# Side-chain replacements in a nanobody against ribosomal protein uL22

The binder covers a largely helical surface of bacterial uL22, a protein of the large ribosomal subunit. Two helices and their neighbouring loops present a mix of aliphatic, polar and charged side chains, with several lysines toward one end. The binder is a nanobody (VHH) of 123 residues, numbered sequentially rather than by an antibody scheme. All structures and outcomes here reflect how a computational model sees the interface, and none is an experimental measurement.

Target sequence: MAGSRAHLGYVFIGPQKMGLVADLVRGKRAHDALNTLKFVNKRGAKILSKTIQSAIANADQKGNVDLENLYVKTVKVNAGMMHYRVRPRARGSAAYIRKKTSHLTVELEEK

Starting nanobody: QVQLQESGGGLVQAGDSLRLSCAASGRSISFFTMGWFRQAPGKEREFVAASFEDTYYADSVKGRFTISRNNAKNTVYLQMNSLKPEDTAVYYCVAAYGEDDNGAIFLNGNSYWGQGTQVTVSS

Structure prediction before any mutation:
């Protein structure tokens, strides 16, 4: 049974919000997952869709994989590092903006 | 393997509209970023449009051309409005993995191309 993985780190979406999108597609056929995500109007859905496409591309490159029978086995969402951005202020002081990140791992398997 | 077959090309006059179709077989287009390229005689292939999660257009066609897809029919379309003589070219349907805003993903050797359909716009 052939499988494939794709990883995407440093996505600027918090892991809780990303996890909610991931729940929509776990266990689905890859084809159905992509179609489902097209109708989810959230930035996480677009990122997950692109990551699933990458995993499909990886499976296709291995050869002898029936892409129509690929299923979303794993969507792992882990907290990434918090990133800080510095915004200039008028009197030369700085303000910091904190952004949460996630690491996204997608694993597909052929059933 | 996906096989792509374009249709809908022809001879039209400046200002006319034309809709190109691209029928895919072998695999679902839902897996791919689908797009269109064109090549005028004596010129290099030029990116026209692409669609996956987002849509992208070459600057020369923005506002005039619209890419769309029907995953259930496994078909991609290019609606071309307000055609100009400089739009004269062979139009190719293309499929690849990945997304960008300039079509480079289609030029890396891991892409699928149709045979092309001729569009001629007379003045």

In the starting model, the binder's CDR1 loop lies over target His31, Ile56 and Leu67, and its CDR2 faces target Lys38, Lys46, Ser49 and Lys50. CDR3 runs along the target helix from Lys50 to Asp60. Each variant carries one replacement and is compared with the best design so far, initially the starting nanobody.

## I105S

Replacing Ile105 in the binder's CDR3 with serine gives a variant that ranks far worse. The isoleucine has no consistent contact with the target, yet with serine the model cannot place the nanobody reliably. Contacts do not explain this result, although the hydrophobic side chain may support the shape of the loop.

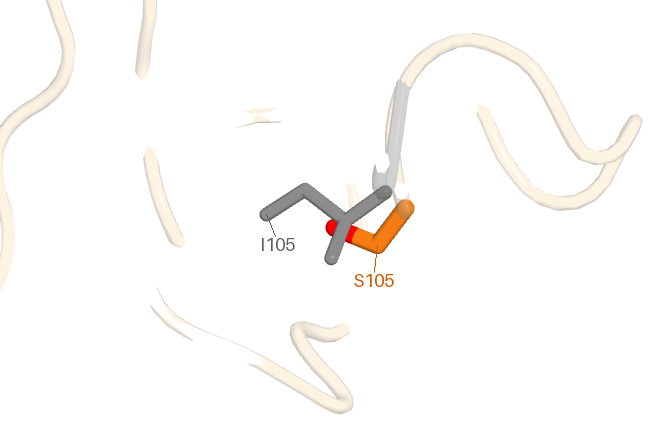
I105S overlaid on the earlier design's pose, with the old side chain in gray and the new one in orange; target residues, blue in these close-ups, are too distant to be drawn here. The close-ups each come from a single predicted structure, whose polar contacts are dashed; the text counts only contacts that most of the models share.

## E53L

E53L, in CDR2, comes out far behind in the prediction. The binder's Glu53 rests against target Lys46 and Ser49 and forms a hydrogen bond with the serine. Leucine cannot make that bond, and the variant has no dependable docked position. Its short, branched side chain may offer too little contact in exchange.

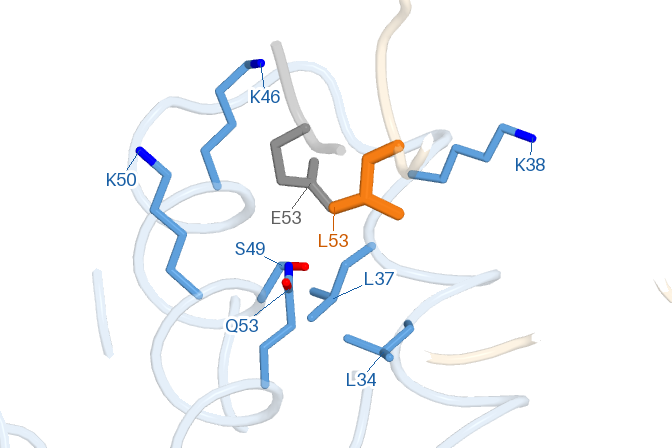
E53L with target Leu34, Leu37, Lys38, Lys46, Ser49, Lys50 and Gln53.

## F32Y

Tyrosine in place of the binder's Phe32, in CDR1, is predicted to weaken binding greatly. The phenylalanine only grazes target Gln53, but adding a hydroxyl leaves the complex poorly defined. So slight a contact does not account for the loss, and the ring may instead help to organize CDR1.

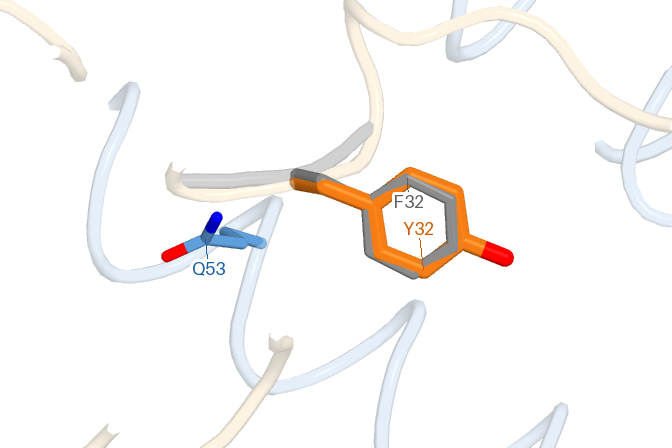
F32Y overlaid on the earlier design's pose, beside target Gln53.

## G98P

The CDR3 variant G98P ranks much worse. The binder's Gly98 forms a hydrogen bond to target Gln53 through its backbone, whereas the proline variant finds no reliable placement. Proline lacks an amide hydrogen and restricts backbone angles, and either property could disturb this close approach to the helix.

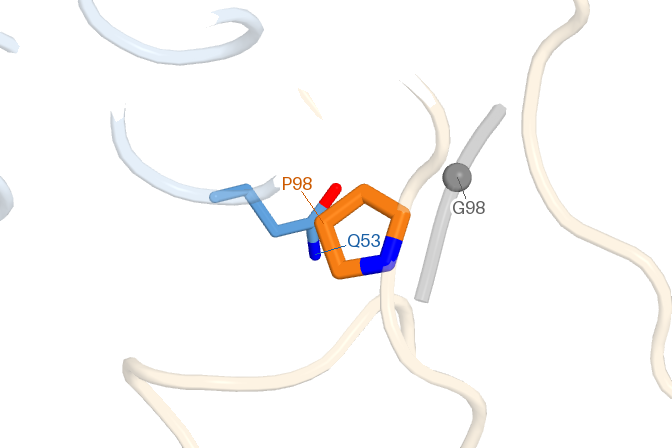
G98P overlaid on the earlier design's pose, next to target Gln53.

## T33Y

With T33Y in CDR1, the design falls well behind in the prediction. The binder's Thr33 is hydrogen bonded to target Gln53, and the model no longer settles on an arrangement once tyrosine is present. Both residues carry a hydroxyl, but tyrosine holds it much farther from the backbone, probably too far for the same bond.

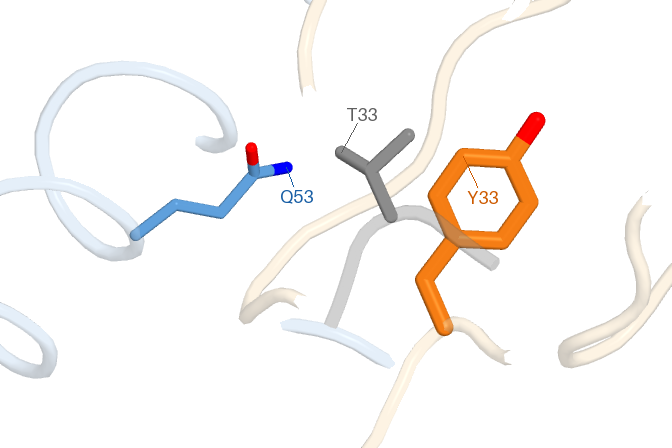
T33Y and target Gln53.

## Y97I

Changing Tyr97 in the binder's CDR3 to isoleucine is predicted to weaken binding sharply. The tyrosine lies along target Gln53, Ile56, Ala57 and Asp60 and forms a hydrogen bond with the aspartate. With isoleucine the docking becomes uncertain, plausibly because it has neither the reach of the ring nor a polar tip.

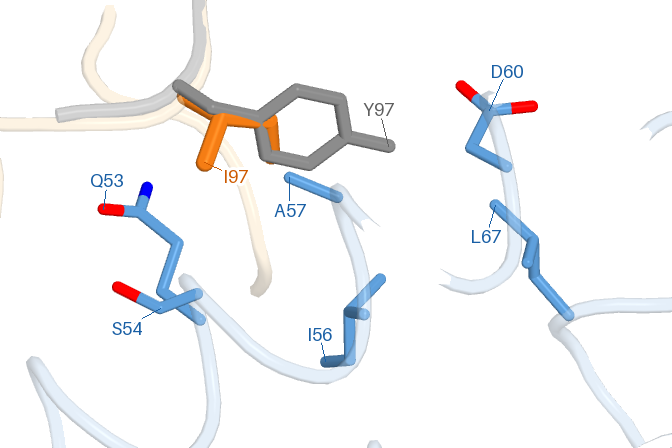
Y97I overlaid on the earlier design's pose, with target Gln53, Ser54, Ile56, Ala57, Asp60 and Leu67.

## R27G

R27G, in CDR1, ranks far below the starting design. The binder's Arg27 forms a salt bridge with target Asp60 and leans against Leu67, using both its charge and its long side chain. Glycine offers neither and also loosens the backbone. Any of these changes could explain why the variant has no well-defined position on the target.

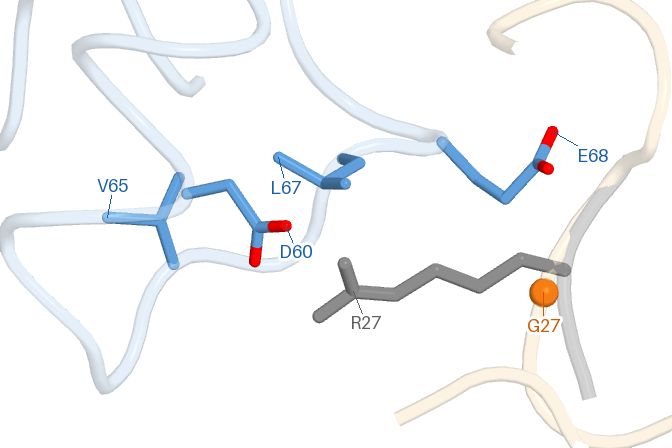
R27G with target Asp60, Val65, Leu67 and Glu68.

## F52L

Leucine at binder position 52, in CDR2, comes out a long way behind in the prediction. Phe52 covers target Ser49, Lys50 and Gln53, while its backbone forms a hydrogen bond with Lys38. The model cannot dock the leucine variant with any certainty, which suggests that hydrophobicity alone does not substitute for a broad, flat ring.

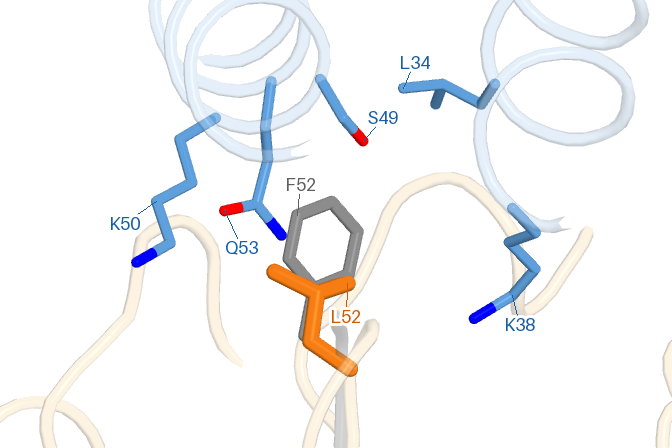
F52L overlaid on the earlier design's pose, with target Leu34, Lys38, Ser49, Lys50 and Gln53.

## Y97W

The CDR3 replacement Y97W ranks much worse. Tryptophan keeps an aromatic surface where the binder's Tyr97 meets target Ile56 and Ala57, yet no reliable complex emerges. Its ring system is wider and its hydrogen-bond donor sits elsewhere, so it probably cannot fit the helix and reach target Asp60 as tyrosine does.

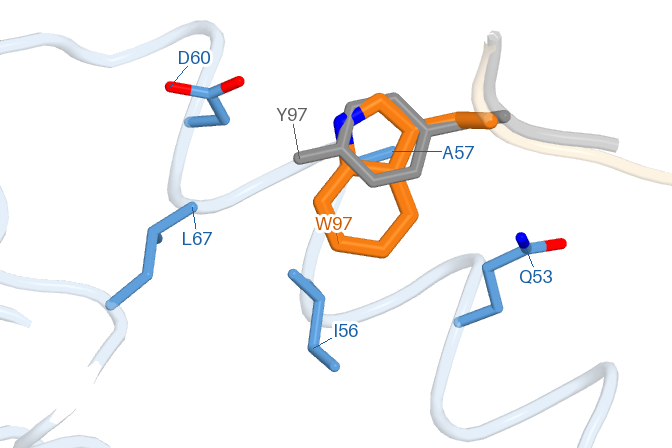
Y97W overlaid on the earlier design's pose, with target Gln53, Ile56, Ala57, Asp60 and Leu67.

## Y97F

A large loss of binding is predicted for Y97F. Phenylalanine retains the ring of the binder's Tyr97 and removes only the hydroxyl, but this is enough to leave the placement unresolved. The comparison points to the hydrogen bond with target Asp60 as an important part of what tyrosine provides.

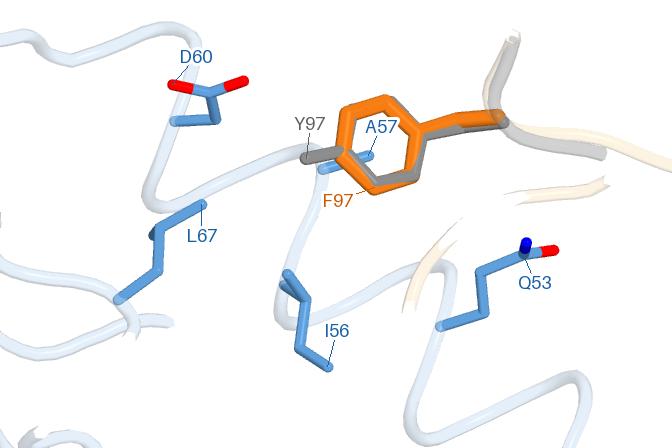
Y97F overlaid on the earlier design's pose, near target Gln53, Ile56, Ala57, Asp60 and Leu67.

## F31K

F31K, in CDR1, trails far behind in the prediction. The binder's Phe31 nestles among target His31, Ile56, Leu67 and Glu68, with a backbone hydrogen bond to Gln53. The lysine variant has no convincing docked arrangement. Although Glu68 is nearby, placing a charge against isoleucine and leucine is probably costly, as is losing the ring.

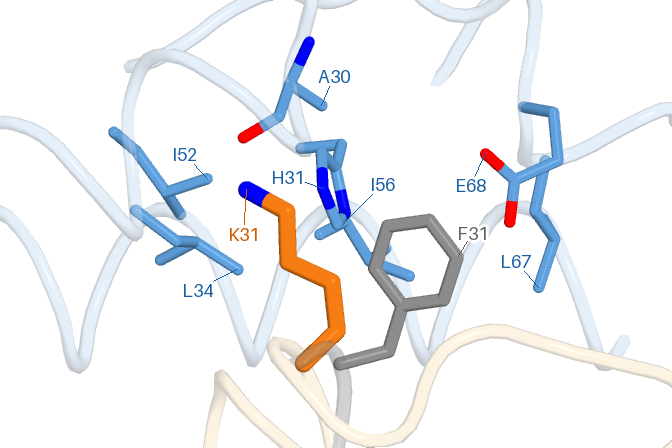
F31K overlaid on the earlier design's pose, with target Ala30, His31, Leu34, Ile52, Ile56, Leu67 and Glu68.

## S30R

Arginine in place of the binder's Ser30, in CDR1, ranks far worse. The serine forms a hydrogen bond with target His31, while the arginine variant cannot be positioned reliably. A long, positively charged side chain may be hard to accommodate this close to the helix.

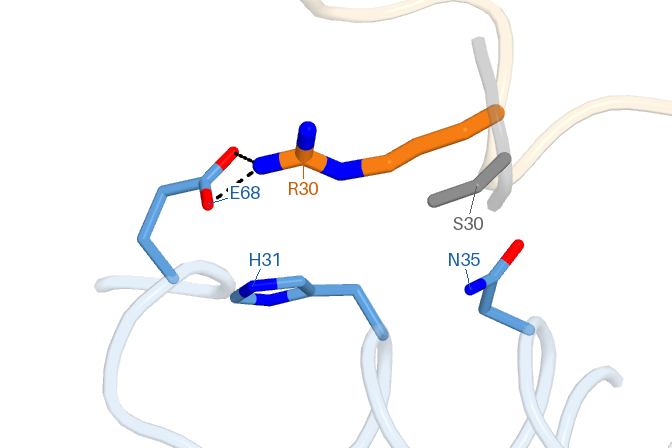
S30R with target His31, Asn35 and Glu68.

## E53F

E53F, in CDR2, comes out far ahead in the prediction. The binder's Phe53 gives up the glutamate's hydrogen bond to target Ser49, but stays against Lys46 and Ser49 and extends the contact to Ala45. Next to it, binder Asp54 gains close contact with target Lys46. Binder Asp54 and Glu99 both lose their salt bridges to target Lys50.

The design thus improves despite losing polar interactions. A likely reason is that the flat ring covers the alanine and the hydrocarbon part of the lysine, in a way that leucine apparently cannot. This variant becomes the best design so far, and E53F is carried forward.

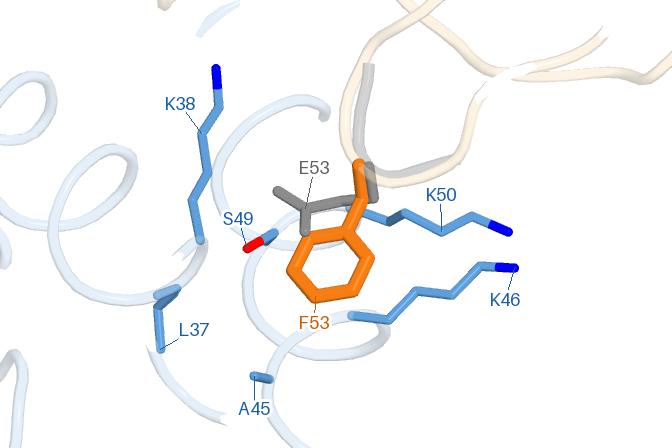
E53F with target Leu37, Lys38, Ala45, Lys46, Ser49 and Lys50.

## D54S

Added to the E53F design, the CDR2 replacement D54S is predicted to weaken binding severely. The binder's Asp54 sits against target Lys46 and forms a salt bridge with it. Serine is shorter and uncharged, and the model loses its certainty about the complex. This charge pair appears to matter more than the salt bridges to Lys50.

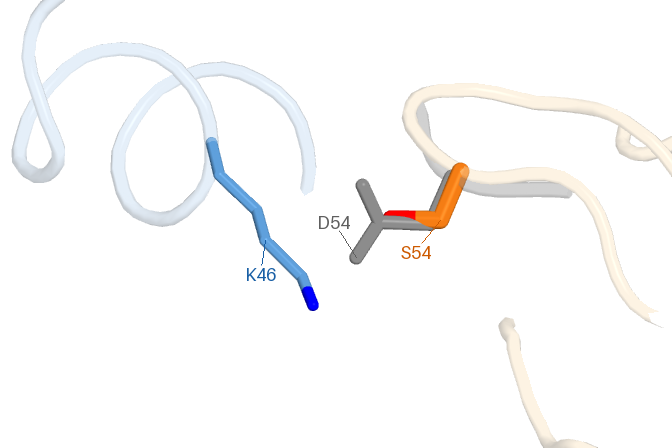
D54S overlaid on the earlier design's pose, beside target Lys46.

## Y97D

Y97D, in CDR3, ranks far below the best design so far. Aspartate removes the binder's ring from target Gln53, Ile56 and Ala57 and brings a negative charge toward Asp60, which tyrosine engages by a hydrogen bond. No trustworthy placement results, consistent with lost contact and possible charge repulsion.

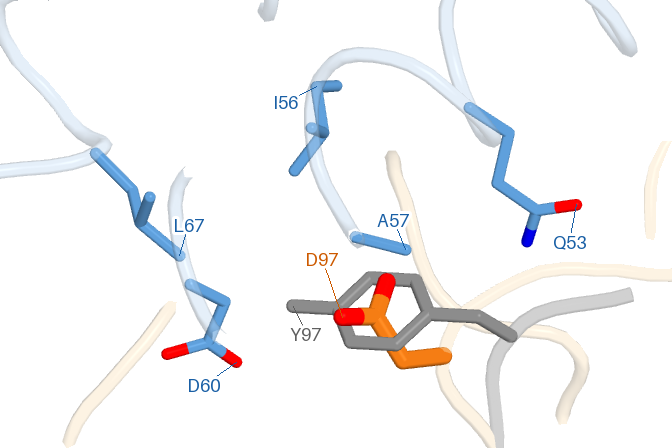
Y97D overlaid on the earlier design's pose, with target Gln53, Ile56, Ala57, Asp60 and Leu67.

## F52Q

The prediction puts F52Q, in CDR2, well behind. In the best design so far, the binder's Phe52 rests on target Ser49 and Gln53. Glutamine could in principle form hydrogen bonds with both, yet the docking becomes indeterminate. Together with the leucine variant, this suggests that the site depends on the shape of the ring even though its neighbours are polar.

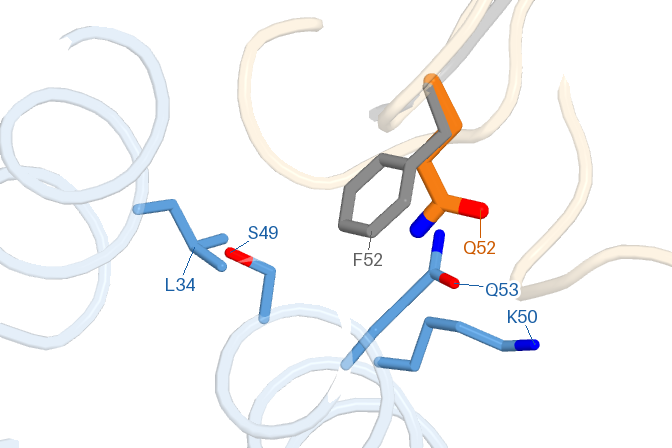
F52Q overlaid on the earlier design's pose, with target Leu34, Ser49, Lys50 and Gln53.

## S30I

Isoleucine at binder position 30, in CDR1, is predicted to strengthen binding. The serine's hydrogen bond to target His31 gives way to side-chain contact with His31, Leu34 and Asn35. In the binder's framework, Asn71 loses its hydrogen bond to target Asn35, and Arg69 is no longer close to the like-charged target Lys38.

A compact hydrophobic side chain seems to suit this patch better than serine or arginine, although reduced charge repulsion may also contribute. S30I is retained alongside E53F in the new best design so far.

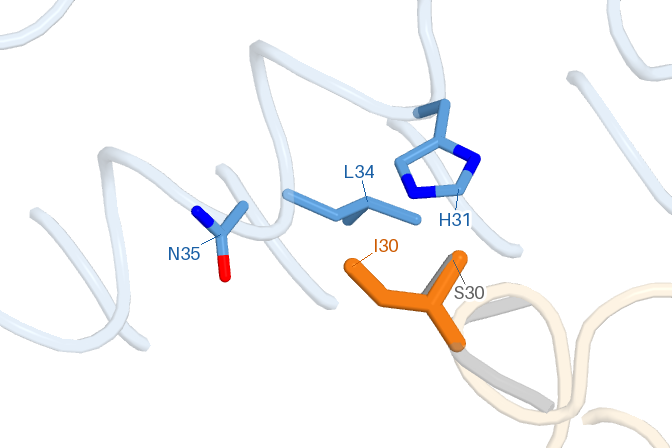
S30I with target His31, Leu34 and Asn35.

## F32L

The CDR1 variant F32L ranks much worse. The faint contact between the binder's Phe32 and target Gln53 disappears, and the leucine has no consistent target partner, while neighbouring binder Phe31 gains contact with target Leu34. These small shifts do not explain so large a drop. As with F32Y, an effect on the conformation of the loop is possible.

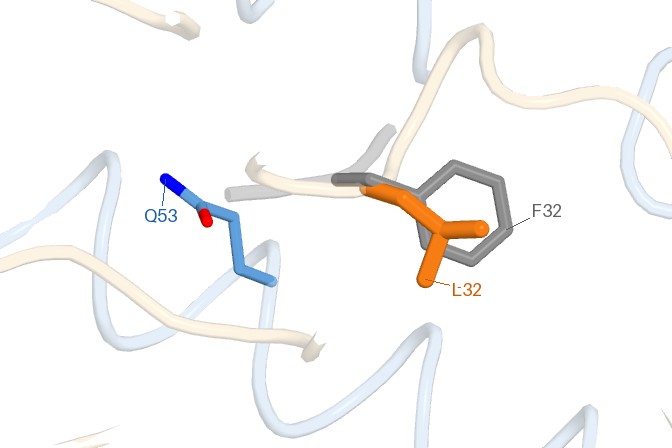
F32L and target Gln53.

## F53Y

F53Y, in CDR2, comes out about level in the prediction. The binder's Tyr53 stays against target Ala45 and Lys46 and adds a hydrogen bond to the backbone of Val40. It loses the phenylalanine's contact with target Ser49, and binder Arg69 again approaches target Lys38. The gains and losses may cancel, and Phe53 is kept.

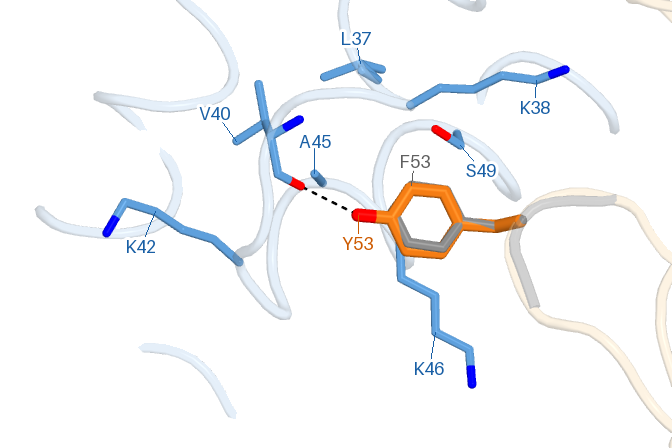
F53Y with target Leu37, Lys38, Val40, Lys42, Ala45, Lys46 and Ser49.

## The final design

The best design overall combines S30I and E53F. It ranks far better than the starting nanobody, and its interface is predicted with confidence.

Final nanobody: QVQLQESGGGLVQAGDSLRLSCAASGRSIIFFTMGWFRQAPGKEREFVAASFFDTYYADSVKGRFTISRNNAKNTVYLQMNSLKPEDTAVYYCVAAYGEDDNGAIFLNGNSYWGQGTQVTVSS

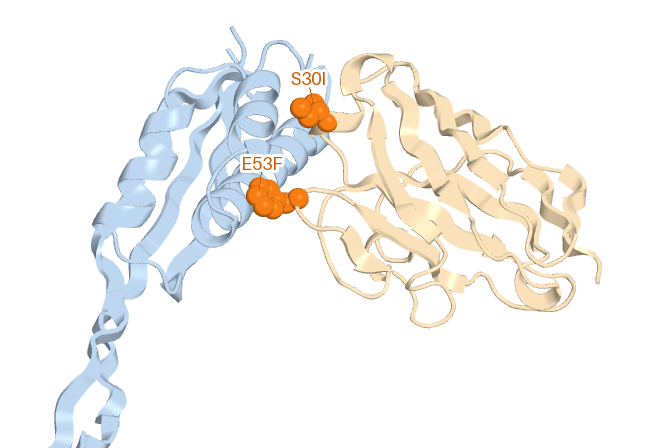
The whole final complex, with the target in pale blue, the binder in pale orange and the side chains that differ from the start as orange spheres.

## What the predictions favor on this target

The predictions favor aromatic rings laid along the target helix that runs from Ala45 to Asp60. Binder position 53 takes phenylalanine or tyrosine over target Ala45 and Lys46, and position 52 does best with phenylalanine over Ser49 and Gln53. Position 97 calls for tyrosine, whose ring covers target Ile56 and Ala57 while its hydroxyl reaches Asp60. In CDR1, the preferred residues are phenylalanine at position 31, against target His31, Ile56 and Leu67, and isoleucine at position 30, against His31, Leu34 and Asn35.

Specific polar partners complete the modelled interface. Binder Arg27 pairs with target Asp60, and binder Asp54 with target Lys46, which also forms a hydrogen bond with binder Tyr56, a position left untested. Target Gln53 is hydrogen bonded to binder Thr33 and to the backbones of binder Phe31 and Gly98. Salt bridges to target Lys50 appear dispensable.

The predictions argue against leucine as a substitute for a ring, long positive side chains at binder positions 30 and 31, tyrosine at 33, proline at 98, and removal of the charged side chains at 27 and 54. They also favor keeping binder Phe32 and Ile105, whose replacement is costly even though they make little or no contact with the target.